The starting design is a nanobody, modelled with its CDR loops spread over a strand and neighboring loops of the large ribosomal RNA subunit accumulation protein YceD from Chromatiaceae.

Target sequence: MSTALPDHIDPWRAAKSGLSFGGELPLERFPRLLEVGIADKGEALARVAYRLEFGRNAELGPILEGWARVRLRLLCQRCLSDFWLDLEAPLALRLVRVEPNAKASESDYETLVVTDDSLDPFELIEDELLLAIPPFPRHPVGECQAPEAASGDRNAMPEPERPSAEDMEQPRHPFAILERLKQQ

Starting nanobody: QVQLVESVGGLVQPGDSLRLSCAASGPRASLYSMAWFRQVPGKEREFVSHISFLGNTNYADSVEGRFTISRDSAKRTVYLQMNTLAPEDTAAYYCAAVEPVNVSVVPEDWVDSWGQGTLVTVSS

Structure prediction before any mutation:
Amino acid sequence: MSTALPDHIDPWRAAKSGLSFGGELPLERFPRLLEVGIADKGEALARVAYRLEFGRNAELGPILEGWARVRLRLLCQRCLSDFWLDLEAPLALRLVRVEPNAKASESDYETLVVTDDSLDPFELIEDELLLAIPPFPRHPVGECQAPEAASGDRNAMPEPERPSAEDMEQPRHPFAILERLKQQ
Amino acid sequence: QVQLVESVGGLVQPGDSLRLSCAASGPRASLYSMAWFRQVPGKEREFVSHISFLGNTNYADSVEGRFTISRDSAKRTVYLQMNTLAPEDTAAYYCAAVEPVNVSVVPEDWVDSWGQGTLVTVSS
């Protein structure tokens, strides 16, 4: 059962009713994704496809399952020209009103705390798609090579400080990155 | 972190078929894109095949038409059906979990988790 995506969803009522939402939305509805991607003047922008299914799970209670996808043009970190990348963001969320004391380490579901009975599905889709972007996006192997500036590294300024792989640990939960940014 | 366990490989003759499987466990295991890589001793590990979260499949040119990747999400298992095997296919095969993307070739440094590897030998 599919319907148009509202700006706000009561997740408890949606889960009780087993509501589902699906369709395509213009990339312009997702300003953070739009800023990350590259668009030429006059070029038709990609559309974000999605499906959200609210329901209940016997062990977990209210849940949200689904996916989102978008074909986004990104700057290749190897050659510094653009390339297309098809992003896929699965959603598998356990919906709770308060943070649980125990964490489920073997579950496909991450916990989403919804304190004000209102879920913004656009922000959720956008957060999940942003997290799907690889840390160093680039063309497939063999389709580009580093620009000639790589030979000048010994004379260039020191490489900008960047977090190590440990510091950039890819979070399993979409909001973990936002929490780290807040701490800075 | 997702844990990946490949099936036992084998010793086969040229022209034979072999099916590898990779069982995934741990948090979000069924939500990853999955890939196979292989490594001939003394050479760099190379991409073989990838299946995205939404089911799109991609193959290295050297195996396209002969190998088929598939998955059973209910069993958290990905498979590699290898047909028409040749001595050039002799390698250690690795299962890999990748954050969900659909790309023609998965770069090795996008891999989140690796299996231990399993040896496939195609004798002459």

Numbering is sequential along each chain, without an antibody scheme. All structures here are models, and every binding outcome is a prediction drawn from them rather than a measurement.

The binder's CDR2 gathers around target E88, while CDR3 residues P100 and N102 pair backbone to backbone with E88 and D86 on the same strand. CDR1 and framework R76 meet the acidic target loop around D108. Farther along CDR3, W110 lies against target L85, P134 and P137, and D109 forms a salt bridge with target R138. Edits always refer to the binder.

The first design, F53->L/N102->D/D109->S, is predicted to bind far worse than the start. In CDR2, F53 had rested against target P90, and in CDR3, N102 had paired with D86 and D109 with R138. The variant cannot be placed reliably, but losing a salt bridge and putting an acid beside D86 are plausible costs.

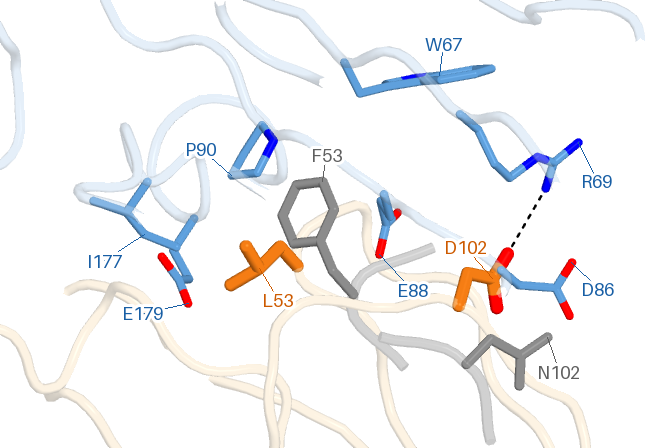
F53->L and N102->D near target D86, E88 and P90, with old side chains gray, new ones orange and target residues blue. These views use one predicted model apiece and draw its polar contacts as dashes; the text follows the consensus of the predictions, so the two can differ.

V105->M/D109->A, both in CDR3, scores below the start. Methionine only grazes target P140 and V141, adding little over valine. Alanine cannot keep the salt bridge to R138, the likelier cost, and CDR1 also loses backbone hydrogen bonds to target E106 and D108.

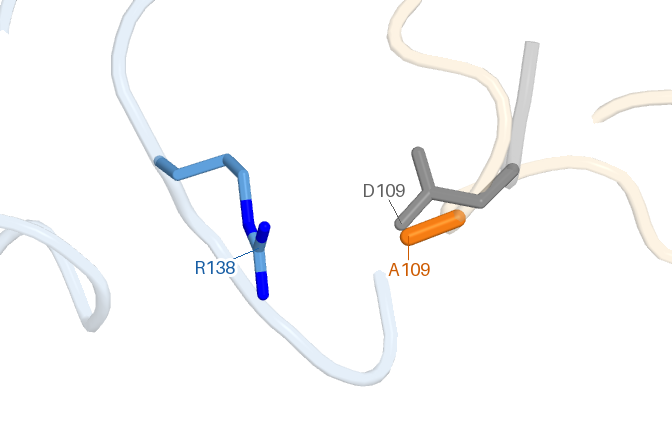
D109->A beside target R138.

V101->W/N102->H is computed to be strongly unfavorable. In CDR3, V101 had sat against target P134, whereas tryptophan merely brushes D86, L87 and A132. H102 loses the backbone pairing with D86, and several CDR1 hydrogen bonds disappear. The larger rings may not fit this close to the strand.

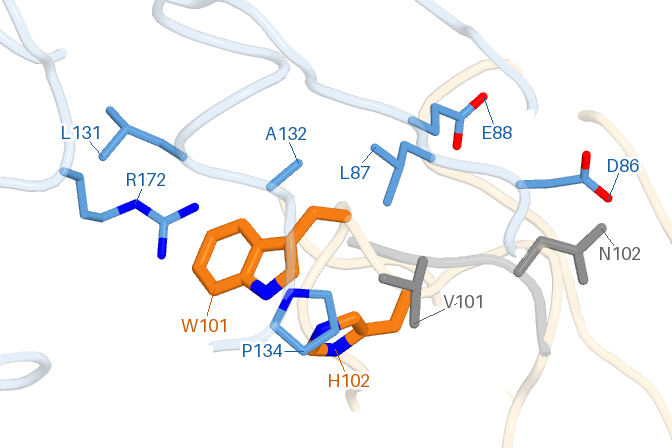
V101->W and N102->H near target D86, L87, A132 and P134.

In CDR2, S52->Q/L54->Y is predicted to diminish binding sharply. Both original residues hydrogen-bond to target E88, L54 through its backbone, and the leucine also leans on W67 and R69. Larger side chains may crowd this site, though the model is too uncertain to show it.

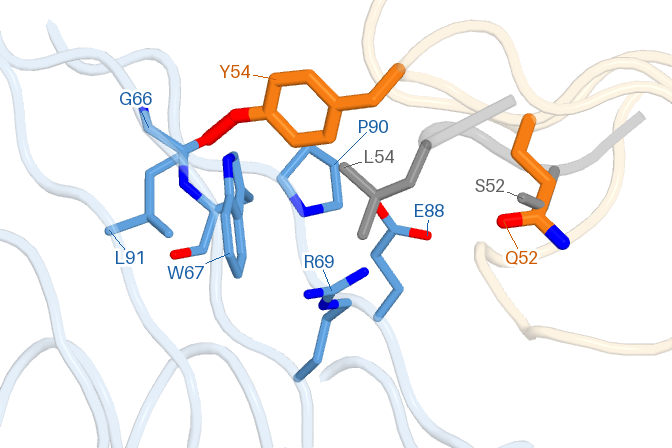
S52->Q and L54->Y near target W67, R69 and E88.

S30->R/S52->L/V105->I scores above the start and becomes the running best. In CDR1, serine had hydrogen-bonded to target D108, while arginine forms salt bridges with D108 and E65 and a hydrogen bond to Y109. A long cation suits this acidic patch. I105 gains contact with V141, and L52 trades its hydrogen bond to E88 for simple packing. The arginine is an appealing explanation, but its share is not isolated.

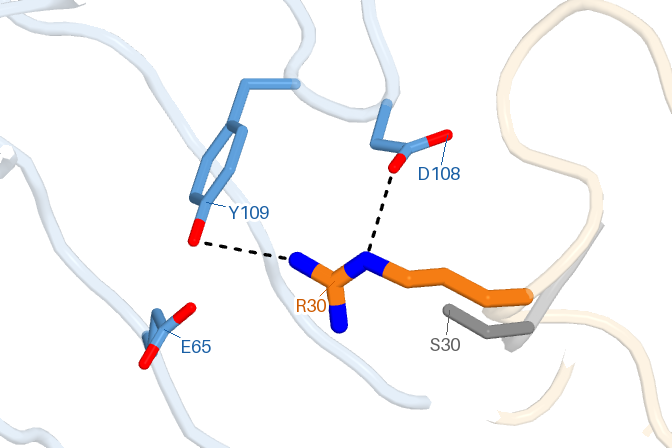
S30->R with target E65, D108 and Y109.

Added to that design, P100->N/D112->H in CDR3 is predicted to boost binding, and both edits join the running best. N100 keeps the backbone pairing with target E88 and lies against that residue, giving up proline's contact with A132. Neither residue at 112 touches the target consistently, though removing an acid may help near an acidic surface. Binder P27 and R28 gain contacts with E106 and D108, while N56 and W110 lose hydrogen bonds, so the contacts give no clear cause.

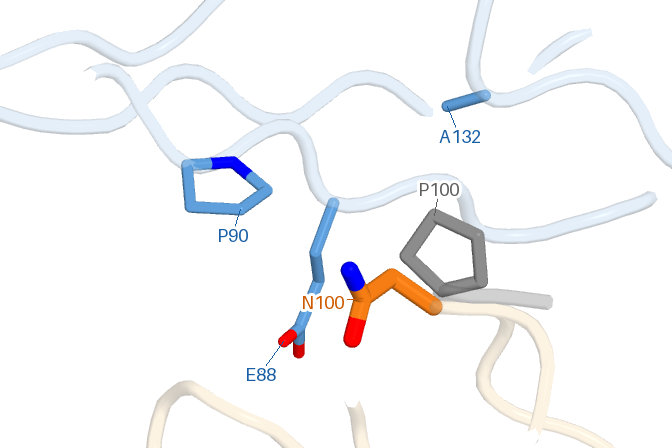
P100->N near target E88, P90 and A132.

N56->Y/E99->D/I105->T scores below the running best. Y56 in CDR2 makes fuller contact with target E88, and T105 gains a hydrogen bond to the backbone of V141. However, the shorter D99 in CDR3 hardly reaches P134, where glutamate had rested, and binder W110 loses its hold on P135. Those losses may outweigh the gains.

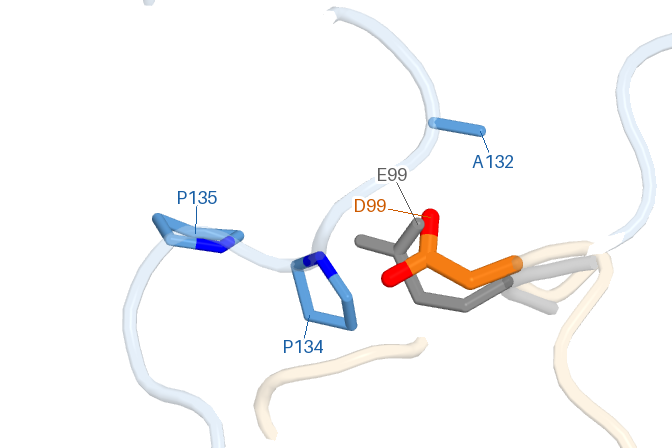
E99->D near target A132, P134 and P135.

R28->L/L52->I/D109->N is predicted to bind much worse. R28 in CDR1 had hydrogen-bonded to target D108 and lain along E110, L52 had touched E88, and D109 had paired with R138. No trustworthy placement emerges, but the edits remove charges that complement the target at both ends of the interface.

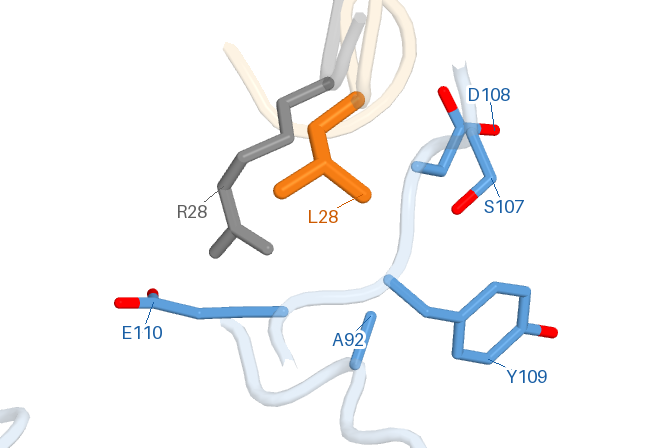
R28->L near target D108 and E110, with the variant laid onto the earlier design's pose.

L52->T/E99->R/N100->P is computed to be highly unfavorable. The local contacts look reasonable: T52 hydrogen-bonds to target E88, R99 lies against P134 and P135, and P100 keeps the strand pairing. Elsewhere, binder W110 loses P135 and R28 loses a hydrogen bond to D108. These changes do not readily explain so large a drop.

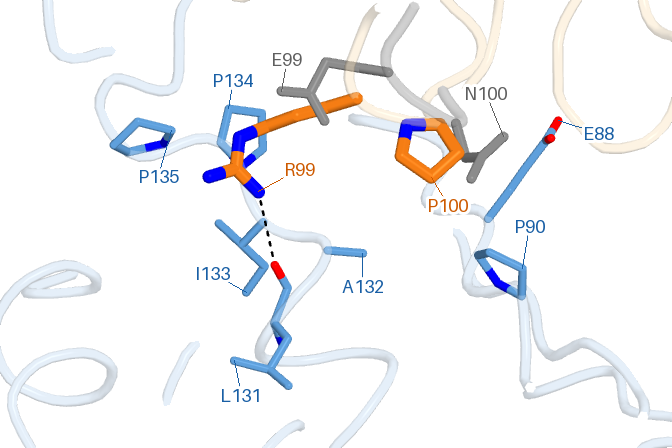
E99->R and N100->P near target E88, P90, P134 and P135.

L31->I/L54->S/I105->V scores far below the running best, and its position on the target is unresolved. L31 in CDR1 had covered target P90 and A92, L54 had covered W67, and I105 had only skimmed V141. Serine offers little surface to a tryptophan ring, and isoleucine's branch near the backbone may fit poorly at 31.

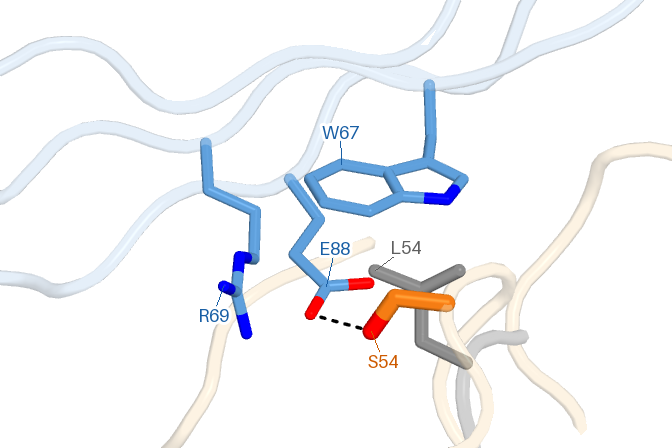
L54->S near target W67, R69 and E88.

R28->Q/L54->F is predicted to diminish binding greatly. Glutamine reaches the backbone of target A92 and still touches E110, but loses arginine's hydrogen bonds to D108. Phenylalanine stays against W67 and E88 without leucine's backbone hydrogen bond to E88. Both CDR1 and CDR2 thus appear less well anchored.

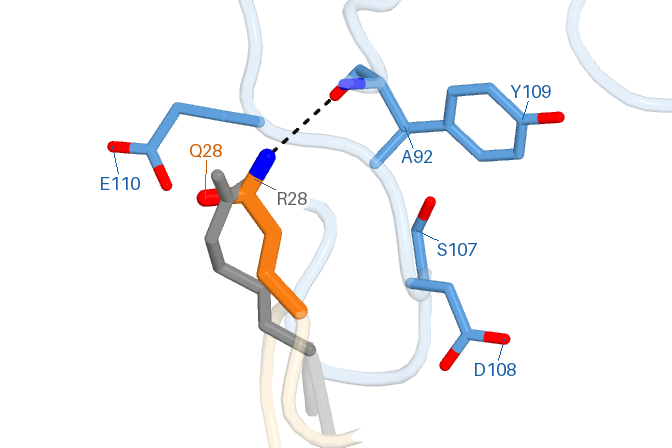
R28->Q near target A92, D108 and E110.

With R28->D/N56->R, the design is predicted to bind far worse. Aspartate puts a negative charge where arginine lay against target D108 and E110, so repulsion is likely. A long arginine also replaces N56, which had lightly touched E88. Without a dependable model of the complex, the new contacts are unknown.

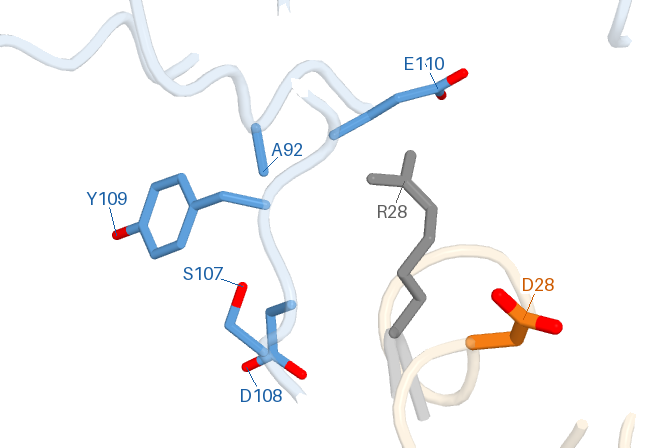
R28->D near target D108 and E110, with the variant superimposed on the earlier design's pose.

R28->Y/F53->M/S104->T scores well below the running best. Tyrosine still lies along target D108 and E110, but loses the charge and the hydrogen bond to D108's backbone. M53 keeps contact with P90, and T104 in CDR3 stays as peripheral as serine was. Binder W110 loses P135. Filling the space at 28 may not be enough, though the edits cannot be separated.

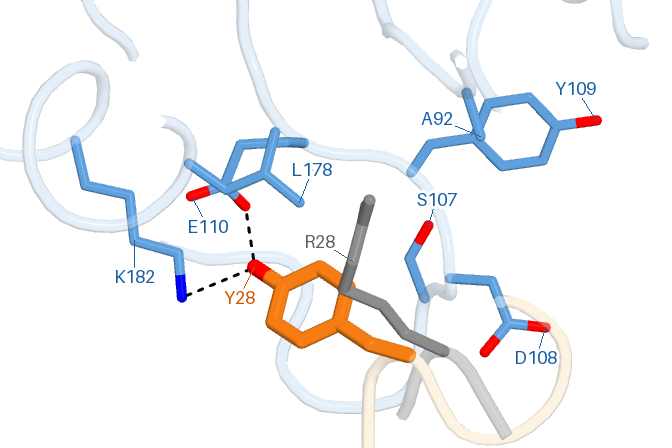
R28->Y near target A92, D108 and E110.

The single edit D109->Y is computed to be unfavorable. Tyrosine lies against target F136 and R138 and hydrogen-bonds to both, but the salt bridge is gone and binder P107 loses contact with R138. The charge pair appears to be worth more than the ring's added contacts, consistent with the earlier designs that replaced D109.

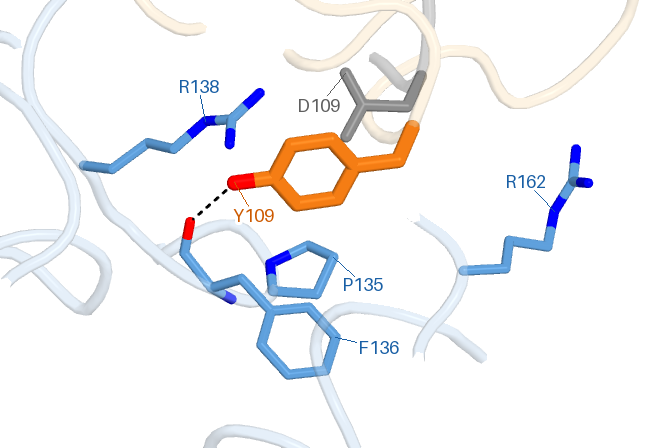
D109->Y near target F136 and R138.

L52->S, a return to the starting residue, is predicted to bind better and is carried forward. Serine hydrogen-bonds to target E88 again, binder F53 and N56 regain their own hydrogen bonds to it, and L54 settles against R69. A small hydroxyl side chain seems to let CDR2 close around the glutamate. This suggests that S30->R/S52->L/V105->I gained despite its leucine.

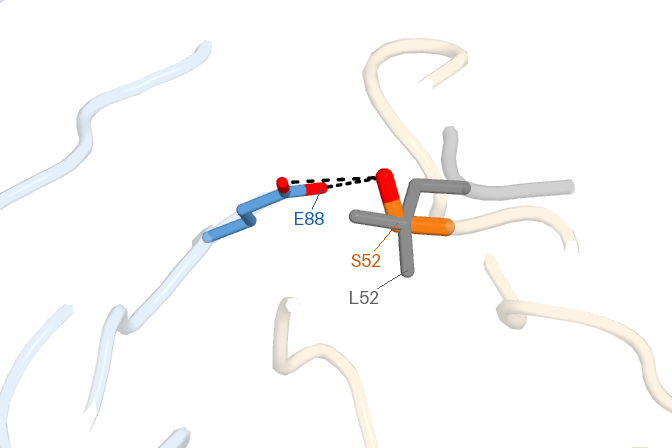
L52->S beside target E88.

R28->K scores about level with the running best, so arginine stays. Lysine gives up hydrogen bonds to the backbones of target A92 and D108, but still lies along D108 and E110 and forms a salt bridge with E110. A long, positive side chain appears to matter more here than the exact bonds.

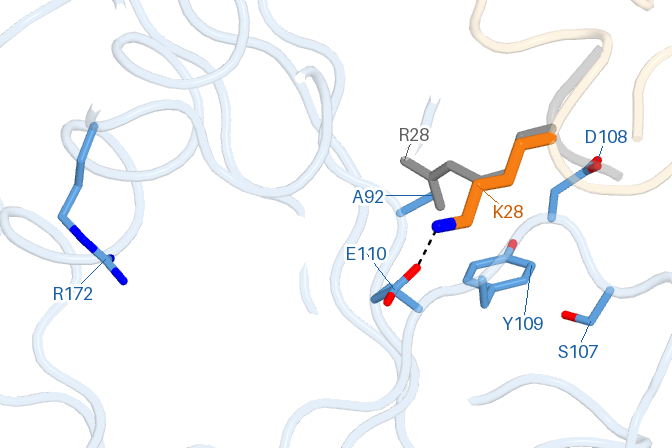
R28->K near target A92, D108 and E110.

The overall best design carries S30->R/P100->N/V105->I/D112->H, with serine restored at 52. It is predicted to bind far better than the start, and its interface is modelled with confidence.

Final nanobody: QVQLVESVGGLVQPGDSLRLSCAASGPRARLYSMAWFRQVPGKEREFVSHISFLGNTNYADSVEGRFTISRDSAKRTVYLQMNTLAPEDTAAYYCAAVENVNVSIVPEDWVHSWGQGTLVTVSS

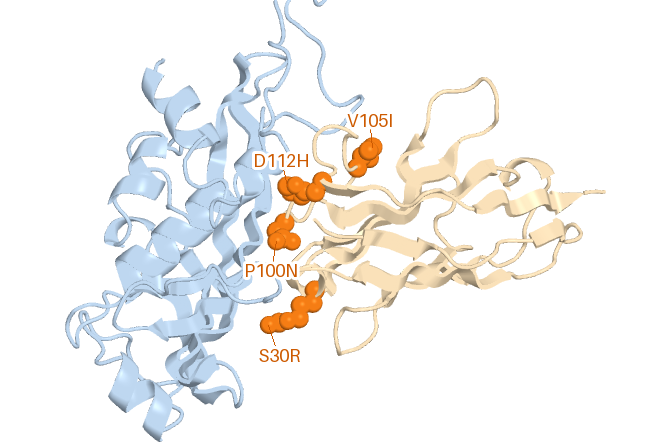
The whole final complex, with the target pale blue, the binder pale orange and side chains that differ from the start as orange spheres.

The predictions favor a binder that pairs with the target strand and matches the charges on either side. CDR1 does best with long cations: arginine or lysine at 28 against target D108 and E110, and arginine at 30 between E65 and D108. In CDR3, aspartate at 109 is preferred opposite R138. At the center, the favored arrangement has serine at 52 and N56 hydrogen-bonding to target E88, while the backbones of N100 and N102 pair with E88 and D86.

Nonpolar side chains complete the predicted interface: L31 and F53 on target P90, L54 on W67, and V101 and W110 around L85 and P134. The predictions argue against neutral or acidic residues at 28, losing the acid at 109, adding bulk at 52, 101 or 102, and resizing L54. Only positions 52 and 109 and the lysine at 28 were examined through single edits, so the other preferences are inferred from combinations.